Q: A phenylalanine sits on a strand of the target, near the end of a helix and several loops. That is the site offered by this MaoC-like domain-containing protein from Acidimicrobiales, and its partner is an 87-residue minibinder.

Target sequence: MESGATPLRCFEDLNIGEKFQSRWYSGSLRELIDFSLKYDNQYFHVDPQRAKESPFGGIIASGAYTFAIWNKLNLEINGDIAWIAGMGFENFTFPNPLRPDVNFKAESHLIDKRKSESDPQRGIVKHEYKISTESGLTIFACLCPSLVHTREALRQMHI

Starting binder: MESFAERLAREFLASVEDGFGPENREELLELIREAEEVEDLEELFNIHAELSYMRSYLRERGIDKELIKVVAEVLSKLRKKIQEKQK

Backbone model:
Amino acid sequence: MESGATPLRCFEDLNIGEKFQSRWYSGSLRELIDFSLKYDNQYFHVDPQRAKESPFGGIIASGAYTFAIWNKLNLEINGDIAWIAGMGFENFTFPNPLRPDVNFKAESHLIDKRKSESDPQRGIVKHEYKISTESGLTIFACLCPSLVHTREALRQMHI
Amino acid sequence: MESFAERLAREFLASVEDGFGPENREELLELIREAEEVEDLEELFNIHAELSYMRSYLRERGIDKELIKVVAEVLSKLRKKIQEKQK
């Protein structure tokens, strides 16, 4: 994607140790239920009355919702990186449930970077990602290696 | 009390509601440039988050290429400052 206002951050612009966070976000009860009615229609995700009788004591977000919102917030803070592709997710966990109207934020931490040995036009980066609530609970965590364009590759693509 | 990042968010919302009218836009632009002077690390993280959201919002809707450019420039400066303070 080309933008006259915002240059992409390429592999060389990323520094090991950098940490960033998103704005605070919260999902309303309706938002959580609407997502789950479409994508994860289990009673403790969609039916407040029955969810009160569940082990959770009330509605909790689908893990899929939490992952989707993480992606939305991560694109806000890291979407100007010249991504090629994700290589997968490692240590993908949901340590605590996400409940309606709880404030949370996405966090990213670049823990490793190296040039691809097989293709010098790209680099490999690894991030630790998580979502944390305002009270300090972790509700999502993973490690994600990804491929990123080098500066020279961007020049050749005229981006 | 309202932090700098909270003021940024409030002024941005005012521009969104106003359709980016010239008066609110000018006030927002001034505030974005003032962010370059912030030195507190925790406040810098919050400002970076708000400007990142602002950039994403503007790009998705094709709003105001000049404003997007200024936001991107300030974000770059804030990232450098944050990294120096984390070392």
């Amino acid at each position: 994607m080309e933008s006259g206002a915002t240059p992409l951050r390429c592999f060389e612009d990323l520094n090991i140790g950098e940490k960033f966070q998103s704005r605070w976000y919260s999902g309303s009860l309706r938002e959580l239920i609407d997502f789950s009615l479409k994508y994860d229609n289990q009673y403790f995700h969609v039916d407040p009355q029955r969810a009160k009788e569940s082990p959770f004591g009330g509605i909790i977000a689908s893990g899929a919702y939490t992952f989707a919102i993480w992606n939305k917030l991560n694109l806000e803070i890291n979407g100007d990186i010249a991504w090629i592709a994700g290589m997968g997710f490692e240590n993908f966990t949901f340590p605590n449930p996400l409940r309606p109207d709880v404030n949370f934020k996405a966090e990213s931490h670049l823990i490793d970077k190296r040039k691809s040995e097989s293709d010098p036009q790209r680099g490999i980066v690894k991030h630790e990602y998580k979502i944390s609530t305002e009270s300090g609970l972790t509700i999502f965590a993973c490690l994600c290696p990804s491929l990123v364009h080098t500066r020279e590759a961007l020049r050749q693509m005229h981006i | 009390m309202e932090s700098f990042a909270e003021r940024l968010a409030r002024e941005f919302l005012a521009s969104v509601e106003d359709g980016f009218g010239p008066e609110n836009r000018e006030e927002l632009l001034e505030l974005i440039r003032e962010a370059e002077e912030v030195e507190d690390l925790e406040e810098l993280f919050n400002i970076h988050a708000e400007l990142s959201y602002m950039r994403s919002y503007l790009r998705e809707r094709g709003i105001d290429k000049e404003l997007i450019k200024v936001v991107a420039e300030v974000l770059s400066k804030l990232r450098k400052k944050i990294q120096e303070k984390q070392k």

How do they meet?

A: The structures and outcomes here all come from computation, without measurement, and real binding may differ. The binder's third helix lies against the target's Phe20, Gln21, Ser22, Arg23, Glu76, Ile77 and Asp80. Its fourth also reaches Phe20 and Asp80, along with Ala5, Thr6, Arg9 and Asn15. Each round is compared with the reference, the best design so far.

Q: What is the expected outcome of the binder replacement S52F?

A: Binding is likely far weaker. The binder's small Ser52, in the third helix, rests against the target's Ile77. With phenylalanine there, no reliable pose emerges, which suggests that the ring has too little room.

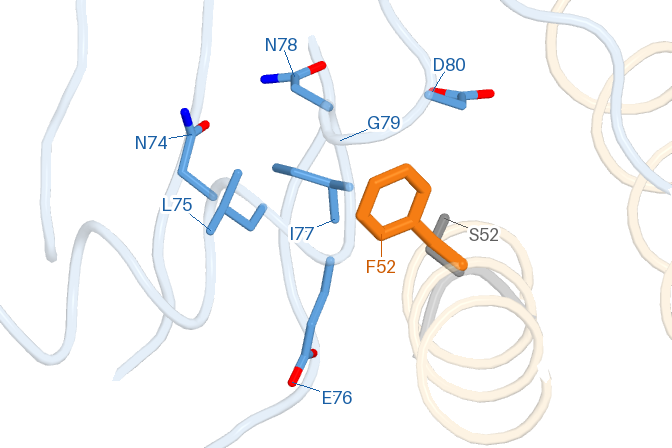
S52F laid onto the earlier pose near the target's Glu76, Ile77 and Asp80, with the old side chain gray, the new one orange and target residues blue. In every panel, a dashed line is a polar contact in that particular model; the text goes by what most predictions agree on, which may be fewer bonds.

Q: Does S52N with K65A make a better binder?

A: No, it is predicted to be poorer. Asn52 hydrogen bonds to the target backbone at Glu76 and Ile77, but the binder shifts, and its Asn46, Ala49 and Tyr53 lose contacts along the target's Gln21 to Arg23. Position 65, in the fourth helix, only grazes the target with either residue. The larger asparagine may displace the helix, though neither replacement is tested alone.

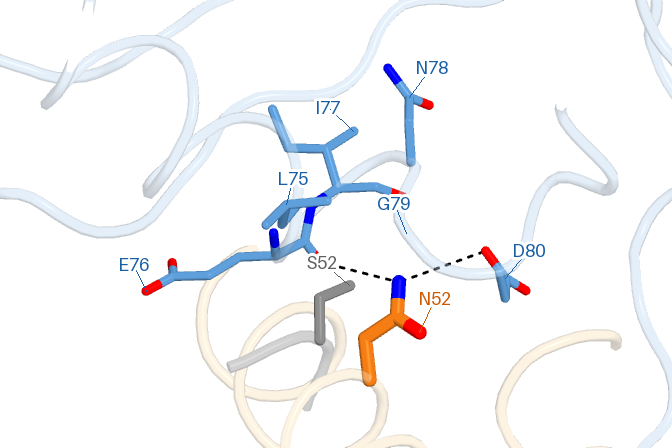
S52N beside the target's Glu76 and Ile77.

Q: Does A49I hurt binding?

A: No, predicted binding is essentially unchanged. In the third helix, Ala49 touches the target's Ser22, while isoleucine spreads across Gln21, Ser22 and Arg23. The binder's Phe45 gains contact with the target's Phe20, but its Asn46 loses a hydrogen bond to Gln21. These changes may cancel, so the reference stays.

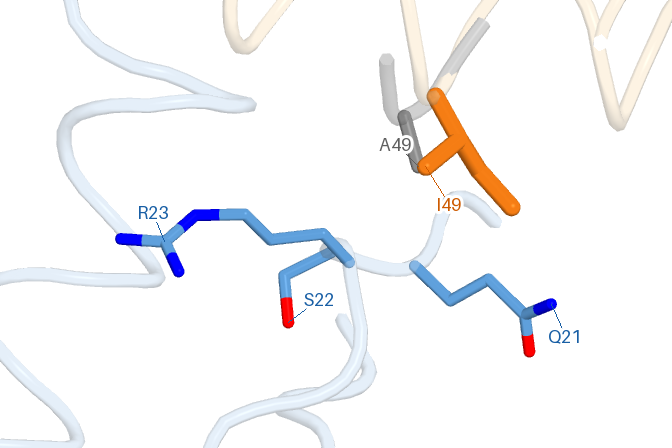
A49I with the target's Gln21, Ser22 and Arg23.

Q: True or false: R59M costs some binding.

A: False; binding is expected to hold. Neither arginine nor methionine at this third-helix position keeps a steady contact with the target, so there seems little to gain or lose. The starting design remains the reference.

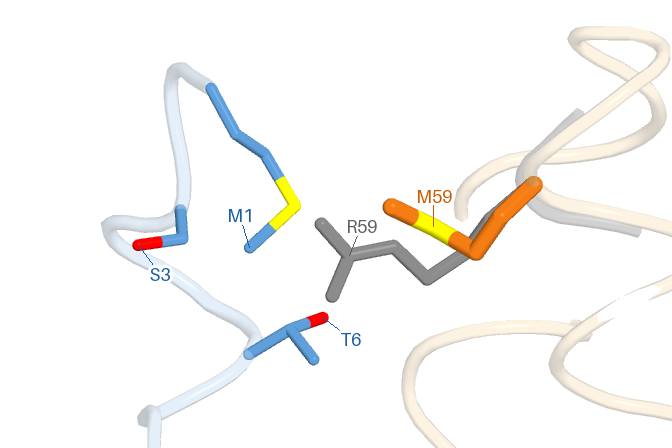
R59M near the target's Met1, Ser3 and Thr6.

Q: What is the forecast for A49G?

A: Binding is likely improved, and this becomes the reference. Glycine gives up alanine's contact with the target's Ser22 and only brushes that stretch. The binder's Asn46 switches its hydrogen bond from Gln21 to Lys105, His48 gains contact with Ile77, and Ile82 with Phe20. Removing the methyl group may let the helix settle more favorably, despite glycine's usual cost to helix stability.

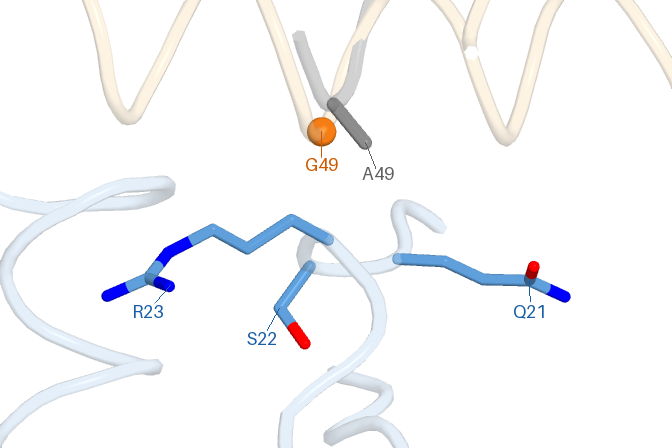
A49G opposite the target's Gln21, Ser22 and Arg23.

Q: Is the R59V version a better binder than that?

A: Yes, the prediction favors it, and it is carried forward. Arg59 only skims the target's Thr6, and valine only skims Glu2 and Ser3. The binder's Ala72 picks up the target's Leu8, while its Arg55 loses a salt bridge to Asp80. These contacts do not clearly explain the gain.

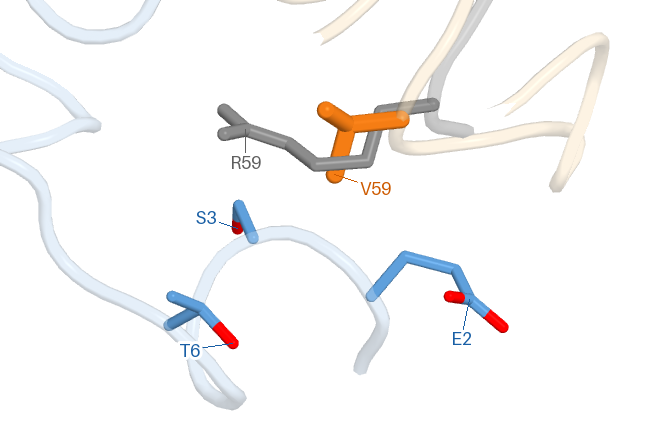
R59V near the target's Glu2, Ser3 and Thr6.

Q: Does F45Q with I68L hurt?

A: No, the pair is predicted to help, and both join the reference. The binder's Phe45 leans on the target's Gln21. Glutamine keeps that contact, adds Phe20, and hydrogen bonds to the backbone of Lys19 and Gln21. An amide suits exposed strand backbone because it can both donate and accept hydrogen bonds. In the fourth helix, Ile68 has by now no steady contact, whereas leucine meets the target's Ala5 and Thr6. Either replacement, or both, could be responsible.

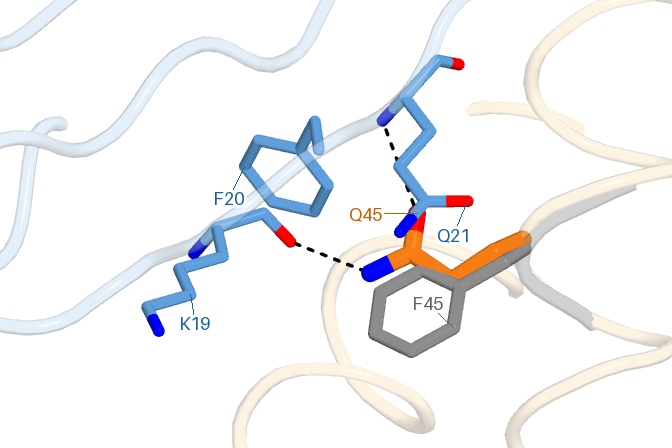
F45Q alongside the target's Lys19, Phe20 and Gln21.

Q: True or false: L68H with R79I costs binding.

A: True, a loss is predicted. His68 lets go of the target's Ala5 and Thr6. Also in the fourth helix, Ile79 still touches the target's Arg9 and Phe20, but cannot make arginine's salt bridge to Asp80 or its hydrogen bond to the Ile77 backbone. Removing the like charge beside Arg9 apparently does not make up for the combined losses.

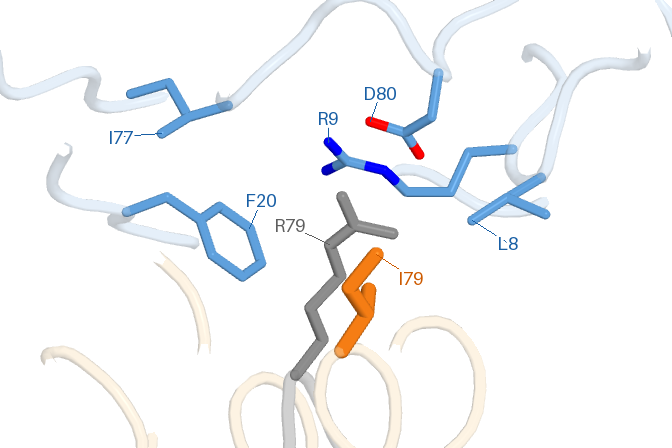
R79I among the target's Arg9, Phe20, Ile77 and Asp80.

Q: What is expected from G49P with I82L?

A: Binding is likely much impaired. In the current reference, the binder's Gly49 forms a backbone-to-backbone hydrogen bond with the target's Gln21. Proline touches Gln21 and Ser22 but loses that bond, and the binder's Gln45 loses its hydrogen bonds to the strand too. Leu82, in the fourth helix, meets Phe20 just as isoleucine does. Proline, which lacks a backbone NH and distorts helices, is the likelier cause, though it is not isolated.

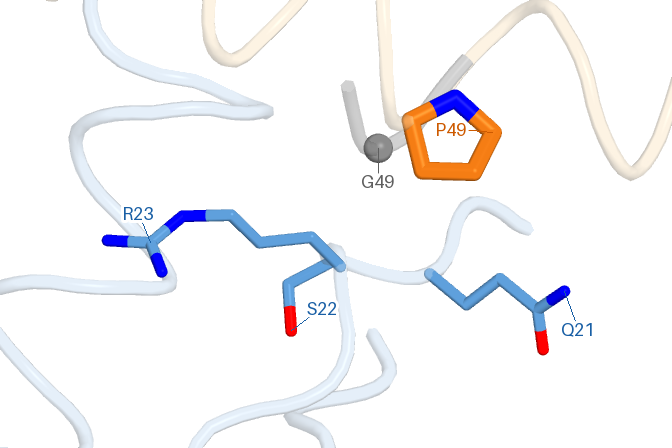
G49P facing the target's Gln21, Ser22 and Arg23.

Q: Does H48E with V59R give a better binder?

A: No, the modelled binding is poorer. His48, in the third helix, touches the target's Phe20 and Ile77 and hydrogen bonds to the Gln21 backbone. Glutamate keeps the Phe20 and Gln21 contacts but loses Ile77. Arg59 trades valine's present contacts with Glu2 and Ala5 for a hydrogen bond to the Gly79 backbone. The pose moves, and the binder's Gln45 loses its bonds to the strand. A carboxylate may suit this hydrophobic spot badly, but the pair also undoes an earlier gain.

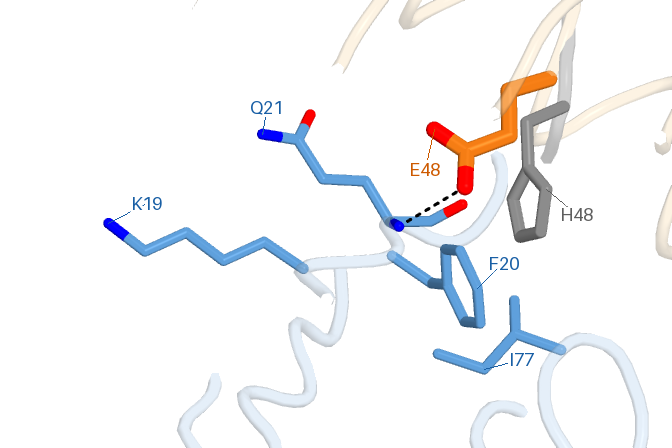
H48E with the target's Phe20, Gln21 and Ile77.

Q: Does H48Y with R55K hurt?

A: Yes, it is predicted to hurt greatly. Tyr48 still touches the target's Phe20 and Ile77, but its backbone partner changes from Gln21 to Ile77. One helix turn or two along, the binder's Arg55 forms a salt bridge with Glu2, bonds to the Glu76 backbone and rests on Asp80, whereas lysine merely grazes Thr6 and Asp80. The binder's Arg79 also loses its bond to Ile77. Keeping a ring and a positive charge seems insufficient, perhaps because reach and hydrogen-bond geometry matter.

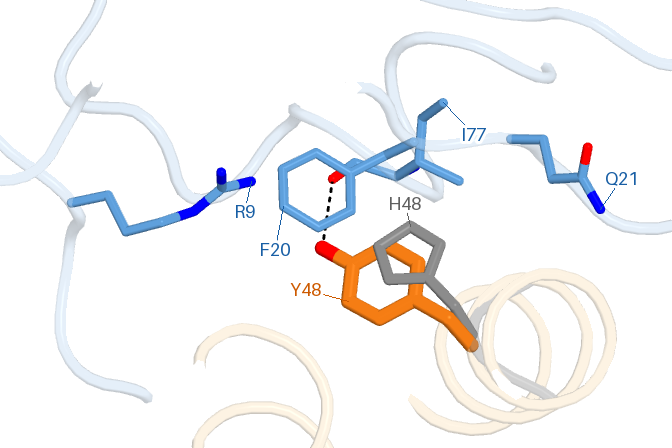
H48Y with the target's Phe20, Gln21 and Ile77.

Q: True or false: Y53F costs binding.

A: False; predicted binding is retained, and the reference is unchanged. Both rings lie against the target's Arg23 and Glu76 from the third helix, so tyrosine's hydroxyl appears dispensable.

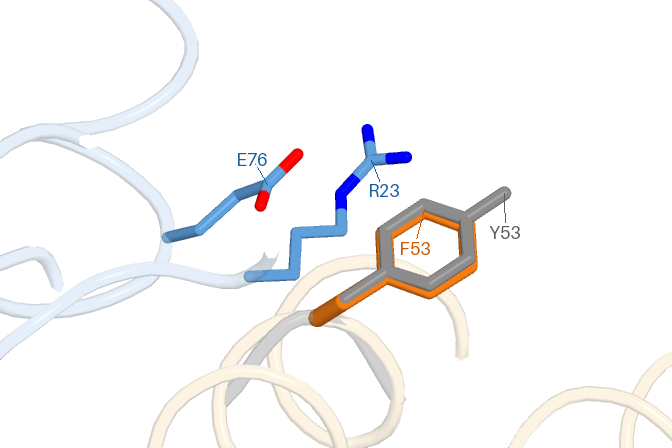
Y53F beside the target's Arg23 and Glu76.

Q: What is the outlook for V59D?

A: It is likely comparable to the reference. Valine touches the target's Glu2 and Ala5, while aspartate just brushes Ala5. Even a negative charge seems tolerated at this edge of the interface.

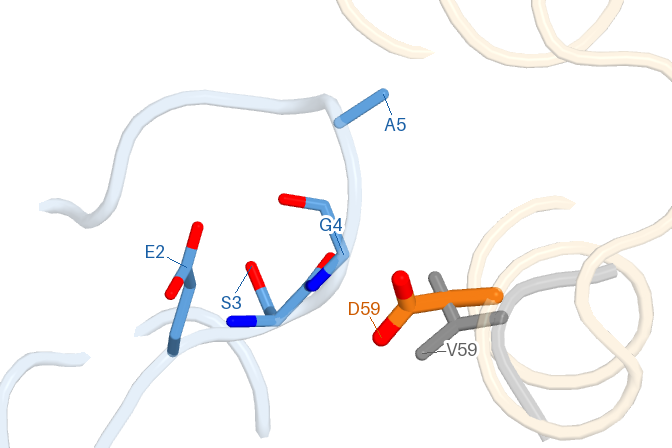
V59D near the target's Glu2 through Ala5.

Q: Is V59A a better binder?

A: No, the two are expected to be on par, so valine stays. Alanine has no steady target contact, which suggests that valine's contacts with Glu2 and Ala5 contribute little. The earlier gain may owe more to removing a long side chain, since methionine does no better than arginine.

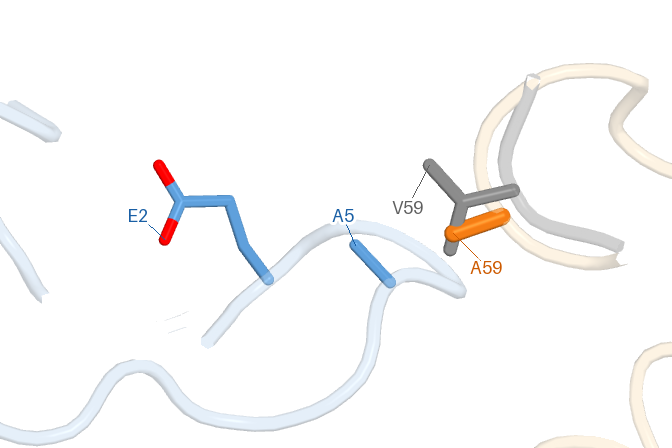
V59A near the target's Glu2 and Ala5.

Q: Does S52N with R55Y hurt?

A: Yes, the predicted loss is large. Asn52 touches the target's Glu76 as well as Ile77. Tyr55 meets Leu8 but gives up arginine's contacts with Glu2, Glu76 and Asp80. The binder's Ser56 also loses Glu76, and its Arg79 loses the bond to Ile77. An uncharged ring plausibly suits these acidic surroundings poorly, though asparagine features in an earlier setback and may share the blame.

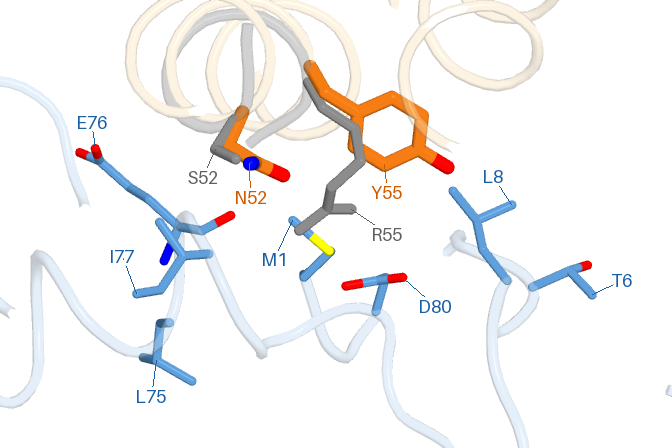
R55Y and S52N near the target's Leu8, Glu76, Ile77 and Asp80.

Q: True or false: E50A costs binding.

A: False; modelled binding holds about level. Glutamate and alanine at this third-helix position both make only glancing contact with the target's Arg23. The opposite charges apparently form no useful pair, and Glu50 stays.

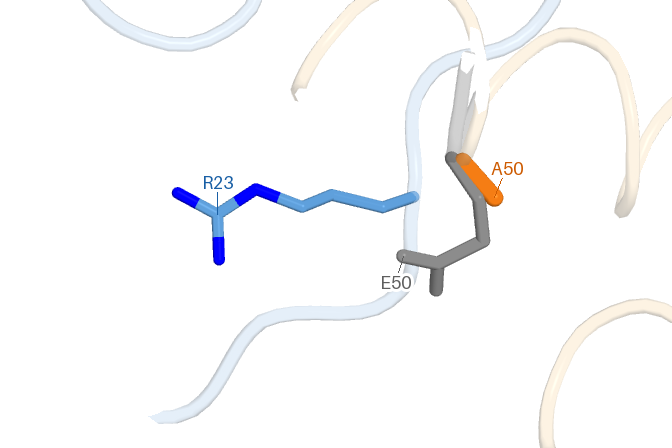
E50A near the target's Arg23.

Q: What is expected of Y53M?

A: It is likely on a level with the reference, which keeps tyrosine. Methionine lies against the same target residues, Arg23 and Glu76. A flexible nonpolar chain seems to cover them as well as a ring does.

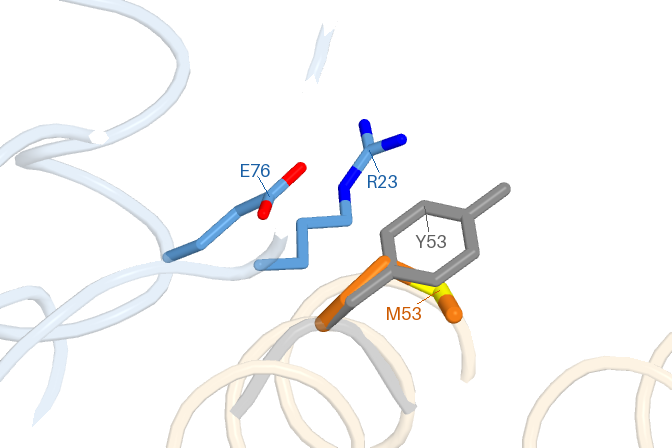
Y53M beside the target's Arg23 and Glu76.

Q: Does G49E with V59N make a better binder?

A: No, it is predicted to be far poorer. Glu49 touches the target's Gln21 and Ser22 and gains a salt bridge to Lys105. However, glycine's backbone bond to Gln21 disappears, as do the binder's Gln45 bonds to the strand. Asn59 only grazes the target's Ser3 and Gly4. Since position 59 tolerates the similarly sized aspartate, glutamate is the likelier cause, perhaps by holding the helix away from the strand.

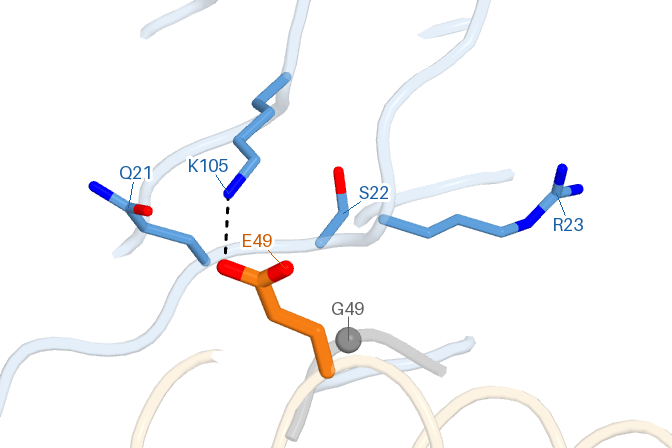
G49E with the target's Gln21, Ser22, Arg23 and Lys105.

Q: Which design is best overall?

A: The one carrying A49G, R59V, F45Q and I68L. It is predicted to bind far better than the starting design, with a confidently modelled interface.

Final binder: MESFAERLAREFLASVEDGFGPENREELLELIREAEEVEDLEELQNIHGELSYMRSYLVERGIDKELLKVVAEVLSKLRKKIQEKQK

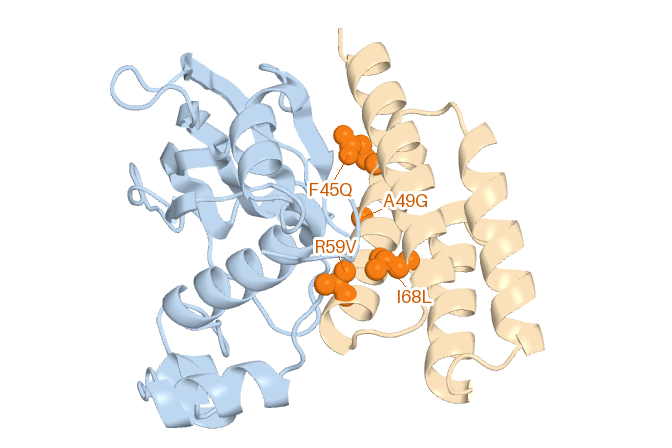
The final complex, with the target pale blue, the binder pale orange and the side chains that differ from the start as orange spheres.

Q: What does this target want from a binder?

A: The predictions favor a helix lying close to the target's Lys19 to Gln21 and hydrogen bonding to that backbone. On the binder, this means glutamine at 45, histidine at 48 to span the target's Phe20 and Ile77, and glycine at 49. A small serine at 52 fits against Ile77. Arginines at 55 and 79 pair with the target's Glu2 and Asp80 and bond to the backbone at the helix end. Leu68 covers the target's Ala5 and Thr6, and Ile82 rests on Phe20. Support for positions 45, 48, 55, 68 and 79 comes only from paired replacements.

There is more freedom at binder position 53, which accepts tyrosine, phenylalanine or methionine, at 50, which accepts alanine, and at 59, where valine, alanine and aspartate fare alike. The predictions argue against bulk at 52, proline or glutamate at 49, and swapping out His48 or either interface arginine. A new salt bridge or extra contact appears a poor trade when it costs the hydrogen bonds to the target's strand.